# Refining an antibody Fv against a Bacteroides DUF1573 protein

The target, a DUF1573 domain-containing protein from Bacteroides: MKKISFFALFMLLSLGIEAQVKVVSPHPDIKVKFLRCIESGGNAVIEFTVNNLSNQDKEFNLSSCCGYSTSYDDEGNLYEDANIQISDRIGPAISIVFPSNIPVKCKLHIEKISQYATEFSKATLGLLLRGEYKSIEFFNIPIVRD

The starting Fv, heavy and light variable domains: VH: EVQLQQSGPELVKPGASVKMSCKASGYTFTSYVMHWVKQKPGQGLEWIGYIVPEFDYTKYNEKFKGKATLTSDKSSSTAYMELSSLTSEDSAVYYCARESPFDYWGQGTLVTVSA VL: DIVMTQSPATLSVTPGDRVSLSCRASQSISTFLHWYRQKSHESPRLLIKYASQSASGIPSRFSGSGSGSDFTLSINSVEPEDVGVYYCQNAQTSPATFGSGTKLEIK

The site is a set of target strands and their adjoining loops. The heavy chain covers target Pro92, Cys65 and Cys66, and heavy Glu99 forms a salt bridge with target Arg89. The light chain meets target Asp88, His109 and Ser40.

Antibody residues are labelled heavy or light and numbered sequentially along each chain. Every structure here is computed rather than measured, as is every gain, loss or tie.

## 1. Heavy positions 50 and 54

This variant has tryptophan in place of heavy Tyr50 and methionine in place of heavy Glu54, both in CDR-H2. The tyrosine rests against target Pro92, while the glutamate only grazes target Leu128.

Should the pair be adopted, the target is predicted to be held more weakly, so the starting design remains the current lead. No reliable pose emerges, which leaves no contacts to explain the loss or to pin it on either change.

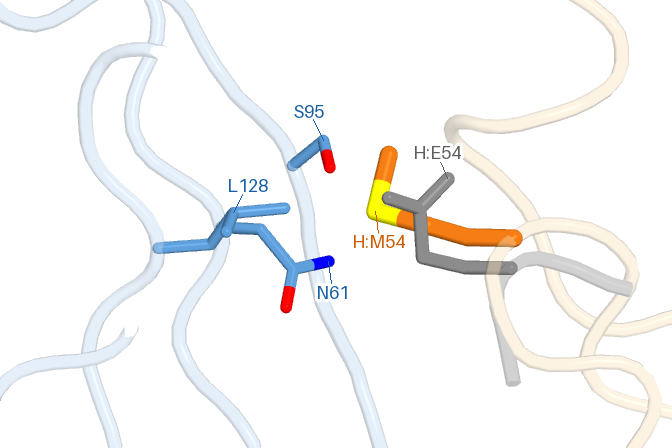
Methionine in place of heavy Glu54 near target Asn61, Ser95 and Leu128, with the old side chain gray, the new one orange and the target's residues blue. The close-ups each come from a single predicted structure, whose polar contacts are dashed; a bond that most other predictions lack is treated as absent in the text.

## 2. Heavy position 33 and light position 92

Threonine goes in place of heavy Val33, which touches target Pro92 from CDR-H1. Asparagine goes in place of light Gln92, which hydrogen bonds to the backbone of target Ser40 from CDR-L3.

The predicted call: better, and both changes carry forward. Heavy Thr33 stays against the proline. Light Asn92 gives up the old bond, lies against target Asn43 and bonds to it through its own backbone. Elsewhere, light Ser28 bonds to target Ser40, light Tyr50 bonds to target Gln85, and light Phe32 meets target Val45. A closer light-chain fit may be the reason, though neither change is tested alone.

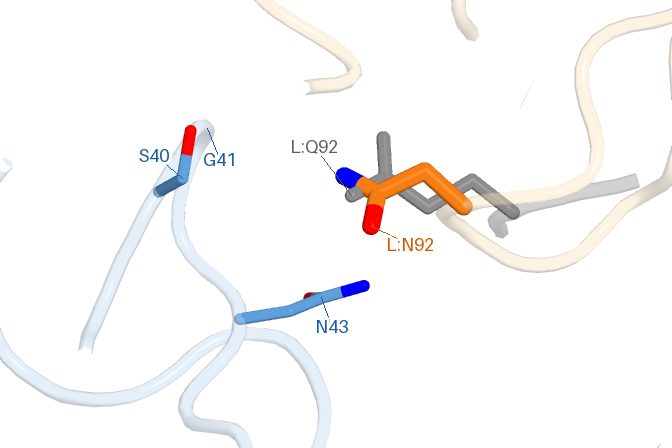
Asparagine in place of light Gln92, with target Ser40, Gly41 and Asn43.

## 3. Heavy positions 50 and 57

Tryptophan in place of heavy Tyr50 now comes with histidine in place of heavy Tyr57. In CDR-H2, the first tyrosine contacts target Pro92, and the second target Cys65 and Cys66.

Against the target, this variant is predicted to perform on par with the current lead, and it is not kept. The tryptophan retains the proline contact, the histidine reaches only target Cys66, and gains and losses elsewhere may cancel. Since tryptophan is tolerated here, suspicion in variant 1 shifts toward the methionine, without proof.

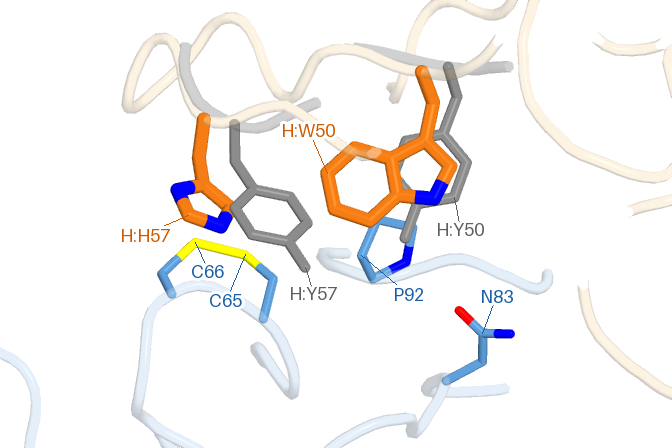
Histidine in place of heavy Tyr57 and tryptophan in place of heavy Tyr50, with target Cys65, Cys66, Asn83 and Pro92.

## 4. Light positions 92 and 93

In CDR-L3, glutamine returns in place of light Asn92, the partner of target Asn43. Glutamate goes in place of light Thr93, which only brushes target Gly41, Asn43, Glu111 and Lys112.

With both adopted, the target is expected to be held about as tightly, so the lead stands. The glutamine keeps the contacts with target Asn43 and bonds to the backbone of target Ser40, while light Ser28 loses its bond and light Phe32 leaves target Val45. The glutamate lies against target Glu111 and Lys112, where repulsion may offset attraction.

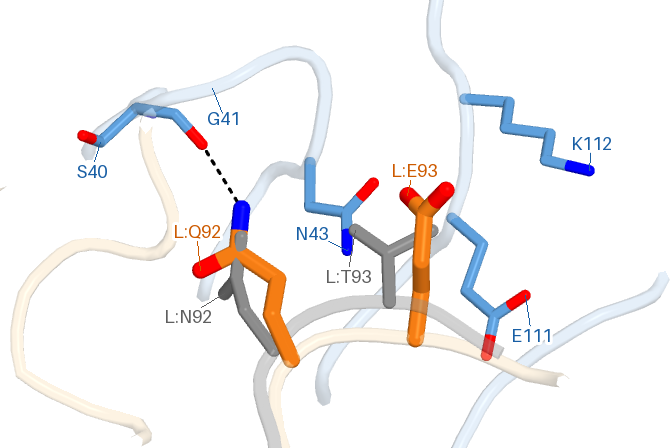
Glutamine in place of light Asn92 and glutamate in place of light Thr93, with target Ser40, Asn43, Glu111 and Lys112.

## 5. Heavy position 55

The change is tyrosine in place of heavy Phe55, a CDR-H2 ring nestled among target Cys65, Cys66, Tyr68 and Tyr133.

The computed call: far worse, and the phenylalanine stays. The complex cannot be modelled with confidence. Only a hydroxyl has been added, so one inference is that there is little room beyond the ring's tip.

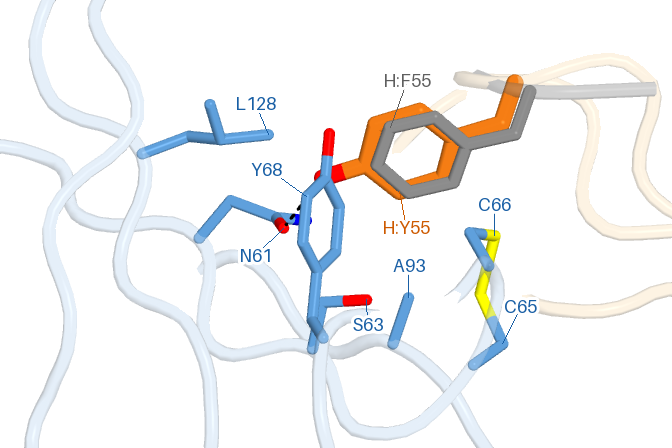
Tyrosine in place of heavy Phe55, with target Ser63, Cys65, Cys66 and Tyr68.

## 6. Heavy position 33

Here glutamate stands in place of heavy Thr33, the CDR-H1 residue against target Pro92.

This variant is predicted to perform far worse than the current lead and is dropped. It has no dependable pose. Valine and threonine, both compact and uncharged, fit here, which suggests that a longer, charged side chain is costly to bury against the proline ring.

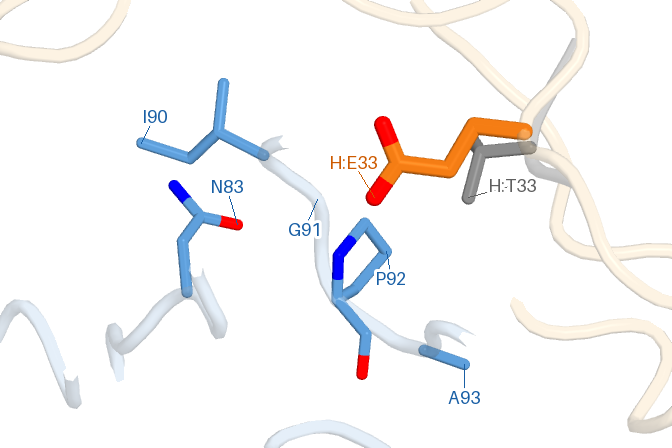
Glutamate in place of heavy Thr33, laid onto the earlier design's pose near target Asn83, Ile90 and Pro92.

## 7. Heavy position 55

Next is histidine in place of heavy Phe55, the ring contacting target Cys65, Cys66, Tyr68 and Tyr133.

Should histidine be adopted, the prediction is a tighter hold on the target, and this becomes the current lead. It keeps both cysteine contacts and also touches and hydrogen bonds to target Ser63. A smaller ring with its own polar atoms plausibly suits this spot, offering polarity without tyrosine's length.

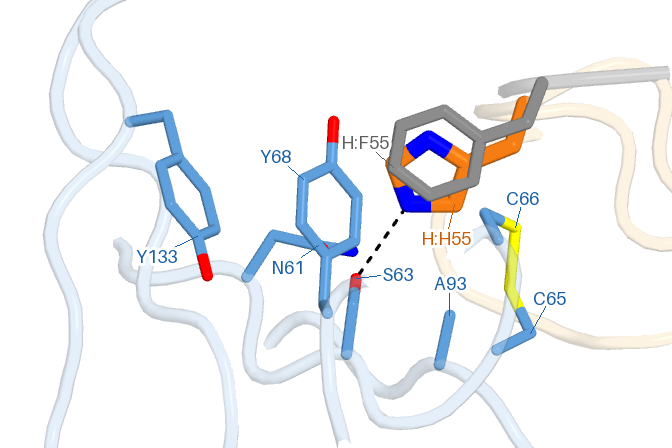
Histidine in place of heavy Phe55, with target Ser63, Cys65, Cys66, Tyr68 and Tyr133.

## 8. Heavy position 101

Glutamate goes in place of heavy Pro101, which makes only glancing contact with target Asp88 and Ile90 from CDR-H3.

The predicted call: far worse, so the proline remains. Without a trustworthy pose, any reason is conjecture. The new acid may repel target Asp88, or the loop may need proline's rigidity.

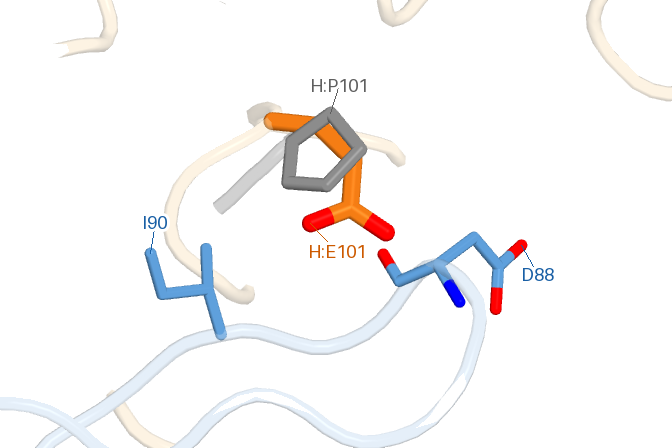
Glutamate in place of heavy Pro101, with target Asp88 and Ile90.

## 9. Light positions 32 and 94

This variant has tyrosine in place of light Phe32 in CDR-L1 and threonine in place of light Ser94 in CDR-L3. The phenylalanine touches target Val45 and His109, and the serine's backbone bonds to target Glu111.

Against the target, the pair is predicted to outperform the current lead, and both are kept. Light Thr94 preserves the backbone bond and adds a side-chain bond to target Glu111. Light Tyr32 holds target His109 but leaves Val45, and light Tyr50 loses its bond to target Gln85. The added bond could explain the gain, but the two changes cannot be separated.

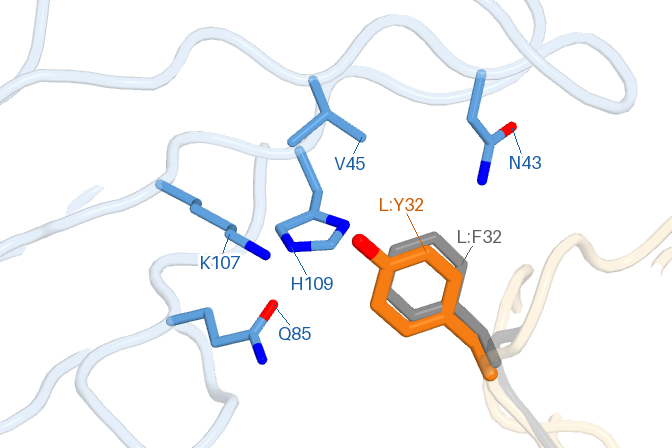
Tyrosine in place of light Phe32, with target Val45, Gln85, Lys107 and His109.

## 10. Light position 93

Isoleucine goes in place of light Thr93, which now just skims target Asn43 and Glu111.

Should it be adopted, the modelled hold on the target stays about the same, so threonine is retained. The isoleucine contacts target Gly42, Asn43, Glu111 and Lys112. Covering such polar neighbours with hydrocarbon probably earns little.

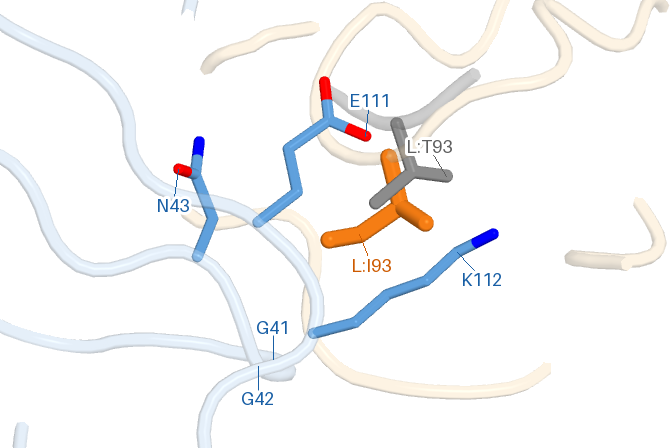
Isoleucine in place of light Thr93, with target Gly42, Asn43, Glu111 and Lys112.

## 11. Heavy position 100

The change is aspartate in place of heavy Ser100, a CDR-H3 residue bonded backbone to backbone with target Ile90.

The computed call: worse, and the lead is unchanged. The backbone bond survives, but heavy His55 no longer rests against target Ser63 and Tyr68. As in variant 8, negative charge may be unwelcome in a loop that passes near target Asp88.

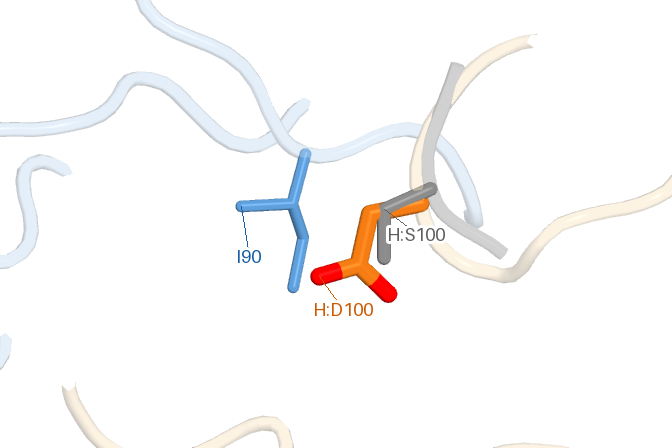
Aspartate in place of heavy Ser100, with target Ile90.

## 12. Heavy positions 32 and 57

Lysine goes in place of heavy Tyr32, which lies against target Arg89 from CDR-H1. Leucine goes in place of heavy Tyr57, which covers target Cys65 and Cys66.

The variant is predicted to fall far below the current lead and is set aside. No convincing pose is found. Lysine could repel the arginine, and leucine lacks tyrosine's flat face, so either or both may be responsible.

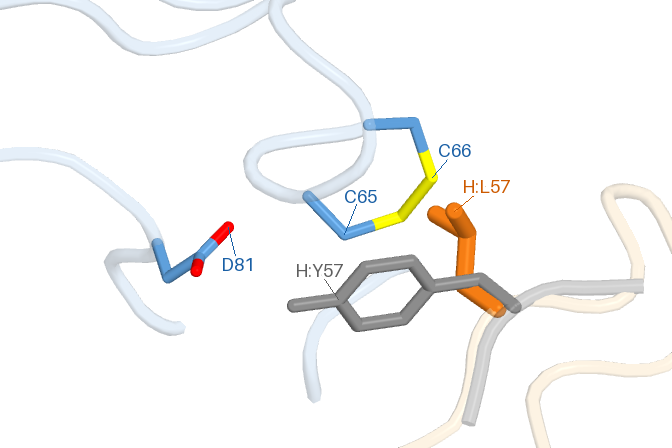
Leucine in place of heavy Tyr57, laid onto the earlier design's pose near target Cys65, Cys66 and Asp81.

## 13. Heavy position 52

Here leucine stands in place of heavy Val52, a CDR-H2 contact for target Pro92.

With leucine adopted, the target is expected to be held more tightly, and the change carries forward. The leucine stays on the proline, heavy Tyr57 joins it there, and light Tyr32 gains a hydrogen bond to target Gln85. Fuller enclosure of the proline is a likely reason. Heavy His55 loses touch with target Ser63 and Tyr68, so its bond to the serine appears dispensable.

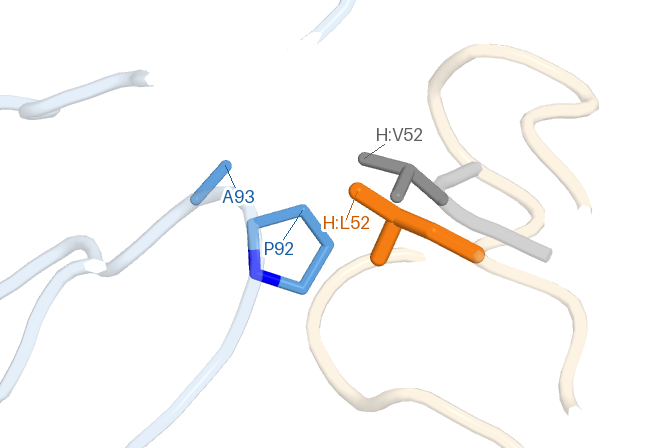
Leucine in place of heavy Val52, with target Pro92 and Ala93.

## 14. Light position 28

Glutamine goes in place of light Ser28, a CDR-L1 residue that by now scarcely reaches target Ser40 and Gly41.

The predicted call: no real difference, so serine stays. The glutamine is just as loosely engaged, probably because this position sits at the rim of the interface.

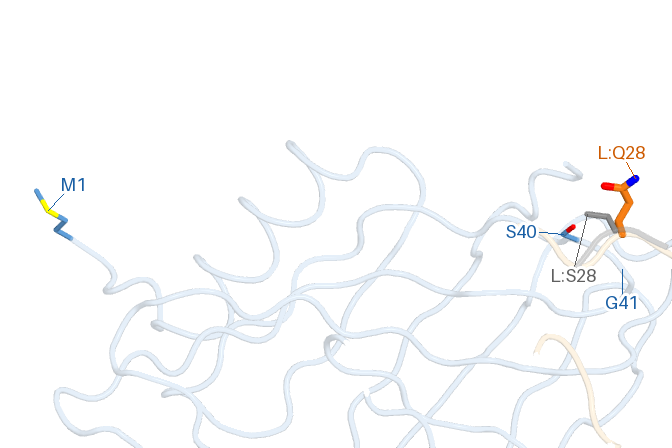
Glutamine in place of light Ser28, with target Met1, Ser40 and Gly41.

## The resulting design and what the target wants

The best design overall is variant 13: VH: EVQLQQSGPELVKPGASVKMSCKASGYTFTSYTMHWVKQKPGQGLEWIGYILPEHDYTKYNEKFKGKATLTSDKSSSTAYMELSSLTSEDSAVYYCARESPFDYWGQGTLVTVSA VL: DIVMTQSPATLSVTPGDRVSLSCRASQSISTYLHWYRQKSHESPRLLIKYASQSASGIPSRFSGSGSGSDFTLSINSVEPEDVGVYYCQNANTTPATFGSGTKLEIK

It carries heavy Thr33, Leu52 and His55 with light Tyr32, Asn92 and Thr94. It is predicted to be far better than the start, and its interface is modelled with confidence.

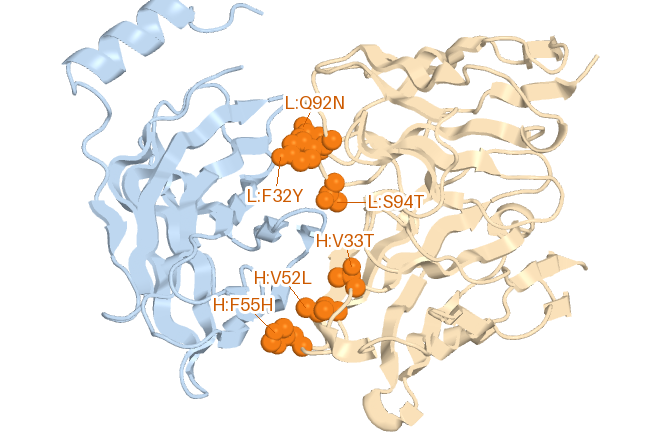
The final complex, with the target pale blue, the binder pale orange and the side chains that differ from the start as orange spheres.

On the heavy chain, the predictions favor an uncharged enclosure for target Pro92, made of compact Thr33, aliphatic Leu52 and aromatic Tyr50 and Tyr57. Heavy Tyr57 also covers the target's cysteine pair and bonds to target Asp81, while heavy position 55 does best with histidine's small ring.

The target's central charges keep complementary partners. Target Arg89 pairs with heavy Glu99, supported by heavy Tyr32 and the backbone of heavy Ser31. Target Asp88 pairs with light framework Lys49, supported by light Tyr50. Neither salt bridge is tested directly.

On the light chain, the favored design offers neutral hydrogen-bonding side chains: light Tyr32 for target Gln85, light Asn92 for target Ser40 and Asn43, and light Thr94 for target Glu111. Each arrives alongside another change, so its individual worth is uncertain. Larger side chains at light positions 28 and 93 bring no predicted benefit.

The predictions argue against acids at heavy positions 33, 100 and 101, and against tyrosine at heavy position 55. They also disfavor two heavy-chain combinations, Trp50 with Met54 and Lys32 with Leu57.